Mutating an antibody Fv against a helix-turn-helix DNA binding domain protein

The target was a helix-turn-helix DNA binding domain protein, with the sequence: MTTIAARPLNVIANEIKRDWAKPFYGAAPYLDAMAALGDIDERYGCYSAEFIVLGFLANSGSWRGQVARRIKKELTDILG

The starting Fv was: VH: EVTLKESGPALVKPTQTLTLTCTFSGFSLSTVGVIVGWIRQPPGKALEWLANIFFLDEKRYNPSLKNRLTISKDTSKNQVVLTMTNMDPVDTATYYCARNQDGIFYVWGQGTMVTVSS VL: DIQMTQSPSSLSASVGDRVTITCLASEDIDDYLAWYQQKPGKAPKLLIYAADTLQSGVPSRFSGSGSGTDYTLTISSLQPEDFATYYCQQQRSLPSTFGGGTKVEIK

The site combined a helical surface, including target Pro29, Tyr30, Phe51 and Leu54, with loops bearing Phe24, Tyr25, Tyr47, Gly61 and Ser62. VH covered the helices and reached into the loops, while VL lay against the loops around target Tyr25 and Ser62. Antibody residues are marked VH or VL and numbered sequentially along each chain. All structures and effects described here came from computational prediction, and none was measured. Each mutant was built on, and compared with, the best design so far, called the template.

The first mutant had tyrosine in place of VH Phe54, which touched target Tyr25 and Gly26, and glutamate in place of VH Leu56, which touched target Tyr30, Tyr47 and Ile52. Predicted binding was essentially unchanged. The tyrosine lay against target Gly26, Pro29 and Tyr30, and both new residues made backbone hydrogen bonds, which may have offset the loss of the leucine's packing.

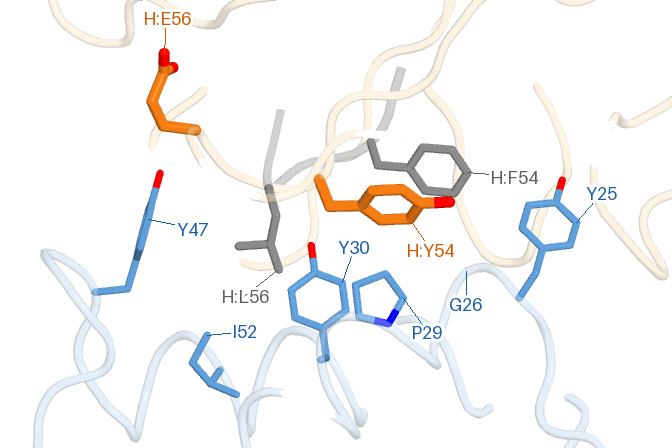
VH Tyr54 and Glu56 near target Tyr25, Pro29, Tyr30 and Tyr47, with old side chains gray, new ones orange and target residues blue. In every panel, a dashed line is a polar contact in that particular model; some don't hold up in repeat predictions, and the text doesn't count them.

Glutamate in place of VH Leu56 was next paired with glutamate in place of VH Asp102, which touched target Asn59 and hydrogen-bonded to the backbone of Gly61. This mutant ranked level with the template. VH Glu102 kept those contacts and reached target Phe24, while VH Glu56 again traded packing for a backbone hydrogen bond, so gains and losses may have cancelled.

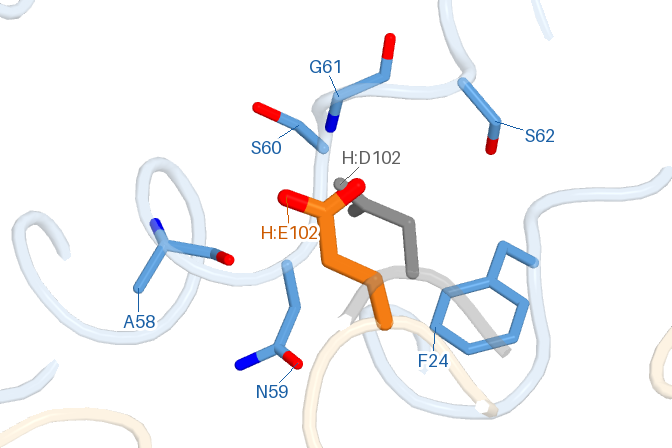
Glutamate in place of VH Asp102, with target Phe24 and Ala58 through Ser62.

Phenylalanine was put in place of VL Leu94, which rested on target Tyr25. The mutant was a poorer predicted binder. Its complex could not be modelled reliably, so there were no contacts from which to infer a cause.

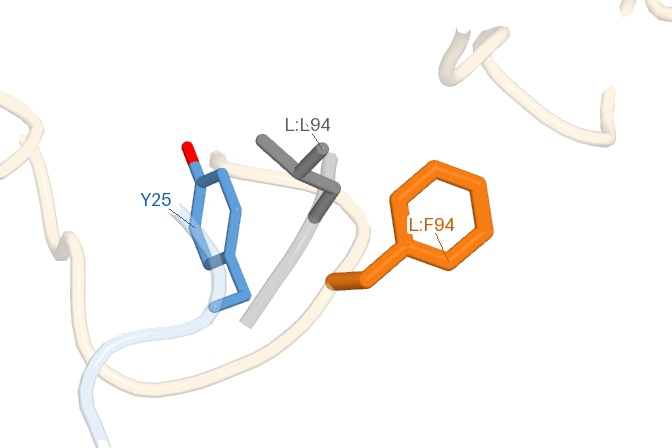
Phenylalanine in place of VL Leu94, with target Tyr25.

Leucine was then tried in place of VH Phe54, the ring beside target Tyr25 and Gly26. Predicted binding was stronger, and this mutant became the template. The leucine kept both contacts, and hydrogen bonds appeared from the VH Gly33 backbone to target Tyr30 and from VH Asn52 to target Tyr25. A smaller hydrophobic side chain probably let the neighbouring residues settle closer.

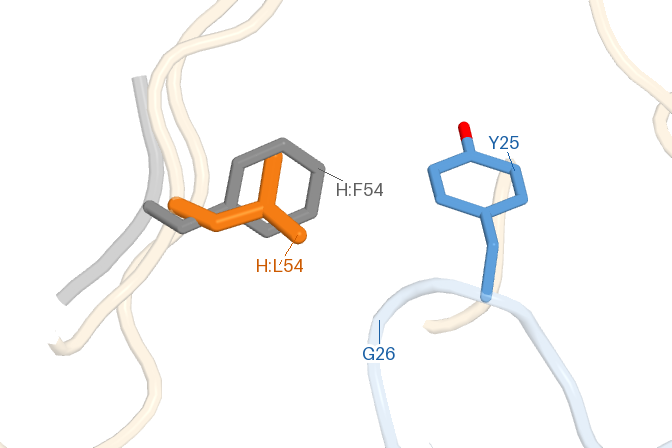
Leucine in place of VH Phe54, beside target Tyr25 and Gly26.

The next mutant carried proline in place of VH Val32, phenylalanine in place of VH Leu56 and glutamate in place of VH Asn100. The valine had touched target Phe51 and Leu54, the leucine by now only Tyr47, and the asparagine had just grazed Phe24 and Tyr25. The mutant ranked higher and became the template. The proline preserved the valine's contacts, the phenylalanine spread across target Pro29, Tyr30 and Tyr47, and the glutamate hydrogen-bonded to target Tyr25, although VH Glu58 drew away from target Pro29. A stiffer loop, broader aromatic packing and the new bond could each have contributed.

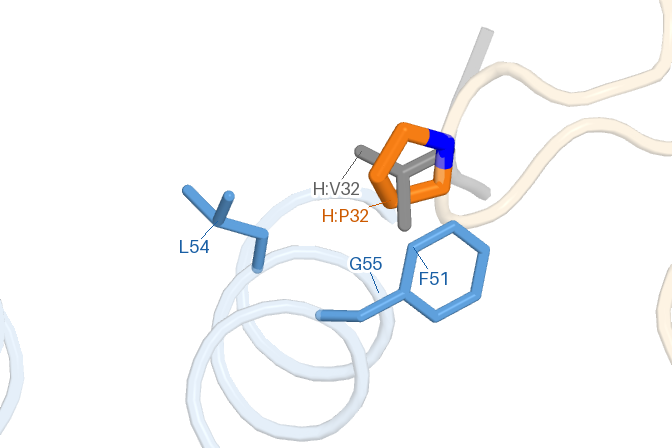
Proline in place of VH Val32, with target Phe51, Leu54 and Gly55.

Glutamate in place of VH Gly33 was combined with tyrosine in place of VH Arg60 and asparagine in place of VH Glu100. The glycine backbone had hydrogen-bonded to target Tyr30 and Asn59, while the arginine brushed target Tyr25 and VH Glu100 bonded to it. The combination was predicted to bind worse. Those hydrogen bonds disappeared, and new contacts, including VH Glu33 on target Ala58 and VH Tyr60 on target Tyr25, apparently did not compensate.

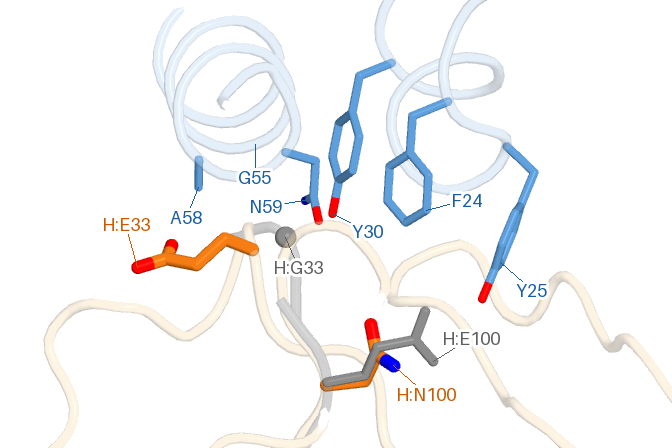
Glutamate in place of VH Gly33 and asparagine in place of VH Glu100, with target Tyr25, Tyr30, Ala58 and Asn59.

Another mutant had glycine in place of VH Pro32, alanine in place of VH Glu100 and serine in place of VL Asp30. The proline had rested on target Phe51 and Leu54, the glutamate had bonded to Tyr25, and the aspartate had no lasting contact. Predicted binding was much weaker. The glycine only skimmed target Tyr30 and Phe51, and neither alanine nor serine engaged the target. The lost packing and hydrogen bond were both plausible causes.

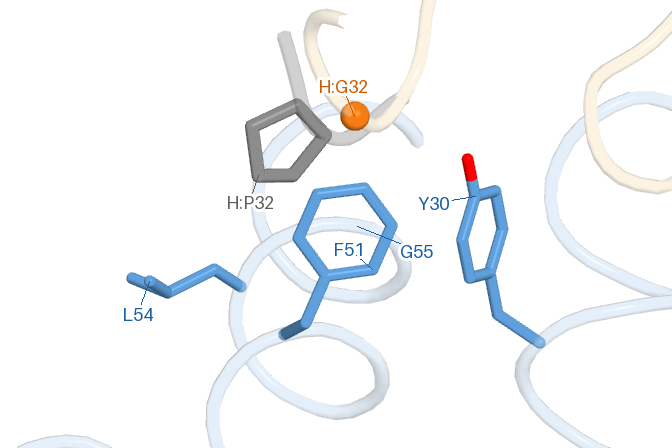
Glycine in place of VH Pro32, with target Tyr30, Phe51 and Leu54.

Glycine in place of VH Pro32 was also paired with tyrosine in place of VH Arg60, at the fringe of target Tyr25. This mutant ranked lower. The tyrosine settled against target Tyr25 and VH Glu58 regained target Pro29, but the glycine made only glancing contacts. Loss of the proline's packing on target Phe51 and Leu54 was again a likely cause.

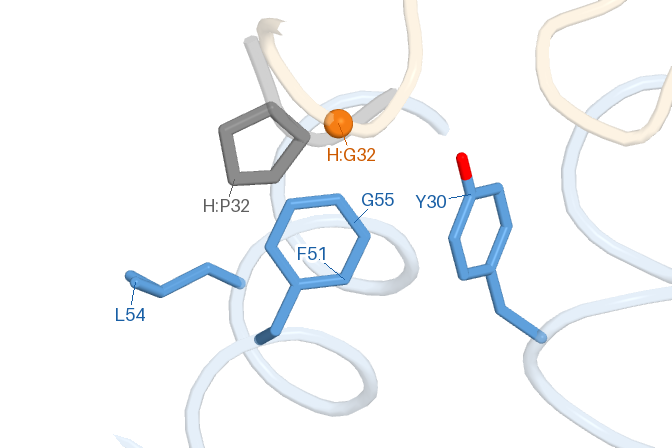
Glycine in place of VH Pro32, near target Tyr30, Phe51, Leu54 and Gly55.

Alanine was put in place of VH Phe55, which contacted target Tyr30, Tyr47 and Phe51, together with lysine in place of VH Glu58, which scarcely reached target Pro29. The result was a better predicted binder and the new template. The alanine sat against target Pro29 and Tyr30, and the lysine against Pro29, while VH Asn52 and Leu54 lost their contacts with target Tyr25. Removing one of two adjacent rings may have let the loop fit better, but neither mutation was tested alone.

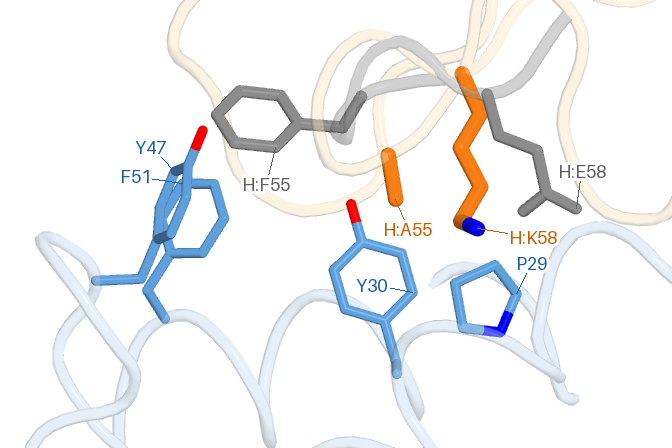
Alanine in place of VH Phe55 and lysine in place of VH Glu58, with target Pro29, Tyr30, Tyr47 and Phe51.

Leucine went in place of VH Arg60, which had no stable contact in this template. The rank hardly moved, and the template was kept. The leucine met target Tyr25 and VH Asn52 recovered its hydrogen bond there, but VH Lys58 left target Pro29, suggesting an even exchange.

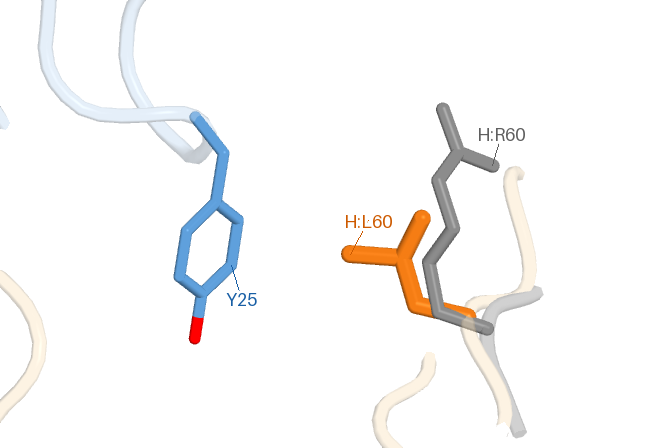
Leucine in place of VH Arg60, with target Tyr25.

Aspartate was tried in place of VL Arg92, which lay against target Lys22 despite their like charges. Predicted binding stayed about the same. The aspartate made no lasting contact, VH Asp102 lost target Asn59, and VH Asn52 bonded to target Tyr25. Any relief of repulsion was perhaps paid for in lost packing.

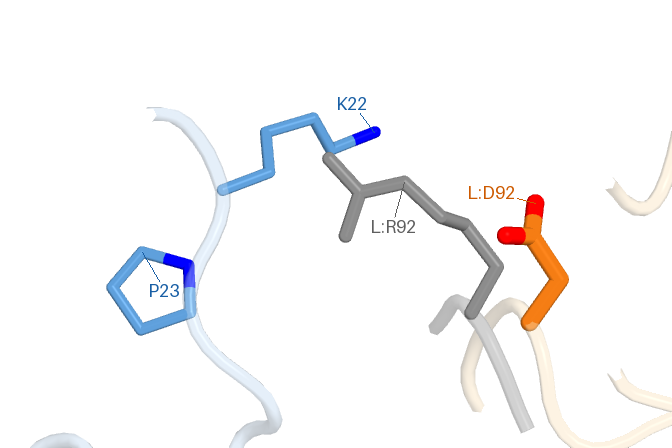
Aspartate in place of VL Arg92, with target Lys22 and Pro23.

The next mutant had glutamate in place of VH Ser30, isoleucine in place of VH Phe56 and valine in place of VH Glu100. The serine had grazed target Phe51, the phenylalanine had covered Pro29, Tyr30, Tyr44, Tyr47 and Ile52, and VH Glu100 had bonded to target Tyr25. The mutant was predicted to bind worse. VH Glu30 remained peripheral, the isoleucine gained a backbone hydrogen bond to target Tyr47 but missed Tyr44 and Ile52, and the valine had no steady partner. Reduced packing, the missing bond to target Tyr25, or both may have been responsible.

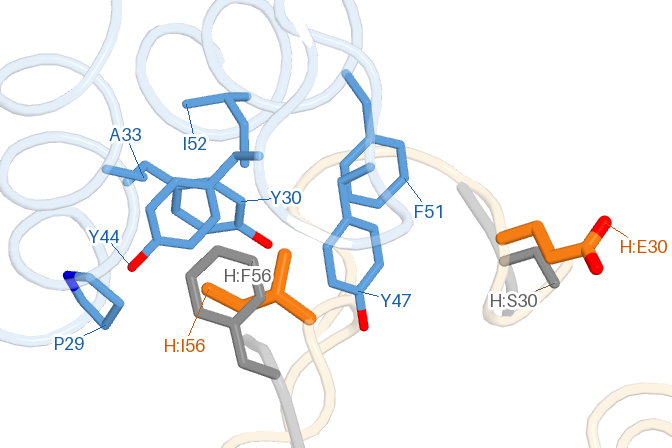
Isoleucine in place of VH Phe56 and glutamate in place of VH Ser30, with target Tyr30, Tyr44, Tyr47, Phe51 and Ile52.

Valine was put in place of VH Ile104, which made no persistent contact with the target. The mutant ranked alongside the template. The valine likewise stayed clear, so the missing carbon probably mattered little to the interface.

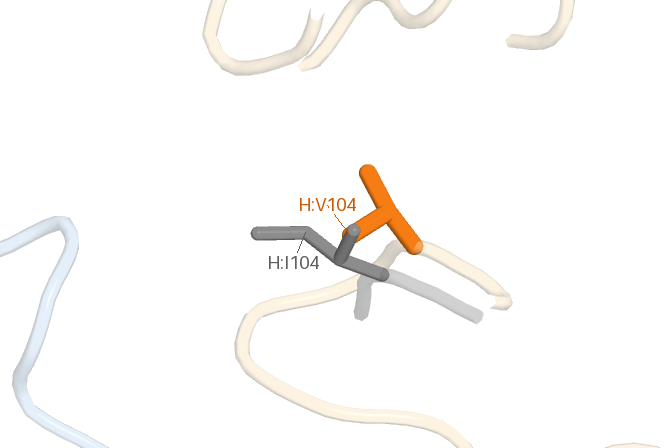
Valine in place of VH Ile104, with no target residue near enough to show.

Glycine in place of VH Pro32, the residue on target Phe51 and Leu54, was then tested alone. It gave a far poorer predicted binder. The glycine merely brushed target Tyr30, Phe51 and Gly55. This mutation was thus sufficient for a large loss, probably because it removed a hydrophobic contact and loosened the loop.

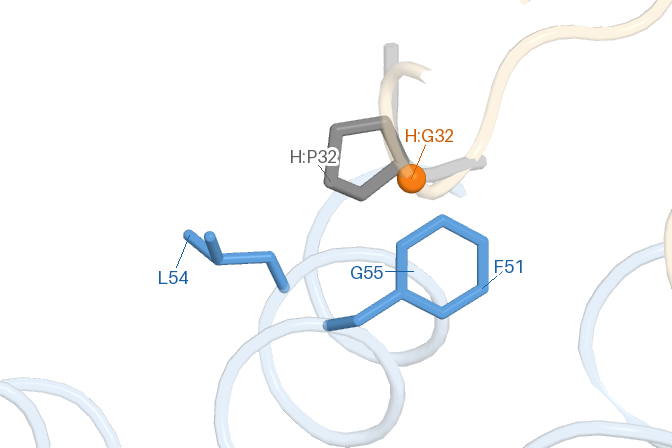
Glycine in place of VH Pro32, with target Phe51, Leu54 and Gly55.

Glutamate was put in place of VL Asp31, which formed a salt bridge with target Arg64. Predicted binding was much as before. The longer side chain made only a marginal contact with the arginine, which suggested that the salt bridge had contributed little.

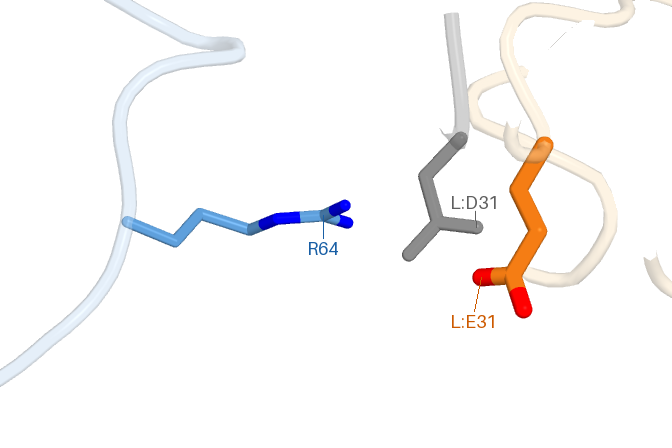
Glutamate in place of VL Asp31, with target Arg64.

Glutamate in place of VH Gly33, whose backbone bonded to target Tyr30 and Asn59, was next tested alone. The mutant ranked far lower. The glutamate touched target Ala58 but made neither bond, although the VH Pro32 backbone picked up target Tyr30. The added side chain probably denied the loop the close approach that glycine allowed.

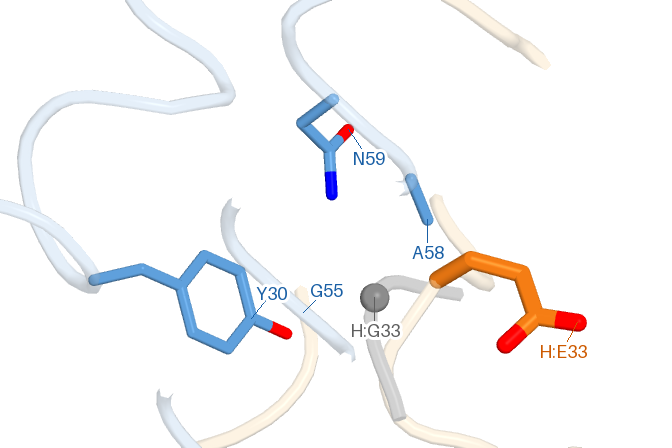
Glutamate in place of VH Gly33, with target Tyr30, Gly55, Ala58 and Asn59.

Lysine went in place of VH Val34, which lay just within reach of target Tyr30. Predicted binding was weaker. The lysine found no lasting partner on the target, and VH Ala55 lost its contact with target Tyr30. The effect may have been indirect, with the long, charged side chain disturbing the neighbouring loops.

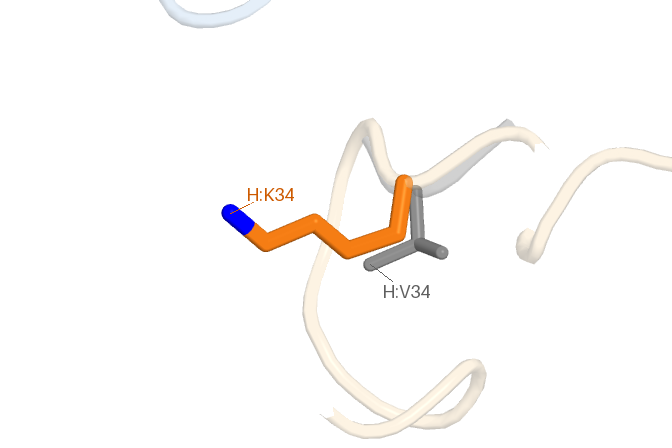
Lysine in place of VH Val34, with no target residue near enough to show.

Proline was tried in place of VH Gly103, which lightly touched target Phe24 and Tyr25. This mutant was predicted to bind better and became the template. The proline rested on target Gly61, VH Asp102 gained hydrogen bonds to the backbone and side chain of target Ser62, and VH Ile35 met target Phe24, while VH Lys58 left target Pro29. The proline ring probably steadied CDR-H3 in a shape that suited the adjacent aspartate.

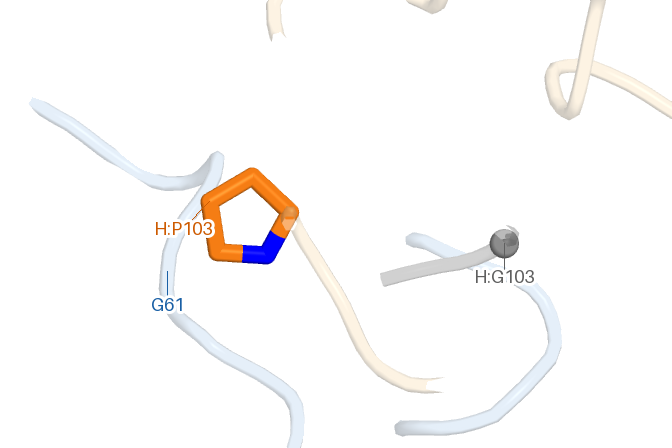
Proline in place of VH Gly103, beside target Gly61, with the old binder laid onto the new pose.

That mutant was the best design overall, ranking far higher than the starting Fv, and its interface was predicted with confidence. It carried Pro32, Leu54, Ala55, Phe56, Lys58, Glu100 and Pro103 in VH, with VL unchanged. Its sequence was: VH: EVTLKESGPALVKPTQTLTLTCTFSGFSLSTPGVIVGWIRQPPGKALEWLANILAFDKKRYNPSLKNRLTISKDTSKNQVVLTMTNMDPVDTATYYCAREQDPIFYVWGQGTMVTVSS VL: DIQMTQSPSSLSASVGDRVTITCLASEDIDDYLAWYQQKPGKAPKLLIYAADTLQSGVPSRFSGSGSGTDYTLTISSLQPEDFATYYCQQQRSLPSTFGGGTKVEIK

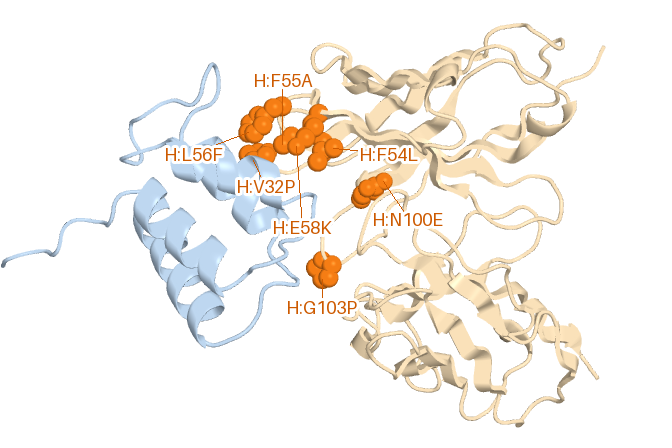
The final complex, with the target pale blue, the binder pale orange and the side chains that differ from the start as orange spheres.

Against the target's helices, the predictions favored a compact hydrophobic residue such as proline at VH 32, resting on target Phe51 and Leu54, followed by glycine at VH 33, whose backbone bonded to target Tyr30 and Asn59. In CDR-H2 they favored leucine over phenylalanine at VH 54, and a small residue at VH 55 beside an aromatic ring at VH 56 that covered the patch around target Tyr30, Tyr47 and Ile52, although the latter two choices were tested only alongside other mutations.

Against the target's loops, they favored an acidic residue at VH 102 and proline at VH 103, facing target Gly61 and Ser62. VL Tyr32 met target Phe24 and Ser62, while target Tyr25 received packing from VL Leu94 and hydrogen bonds from VL Gln91 and VH Glu100. Every mutant that replaced this glutamate ranked lower, though none did so in isolation. The predictions argued most strongly against glycine at VH 32 and glutamate at VH 33, and also against lysine at VH 34 and phenylalanine at VL 94.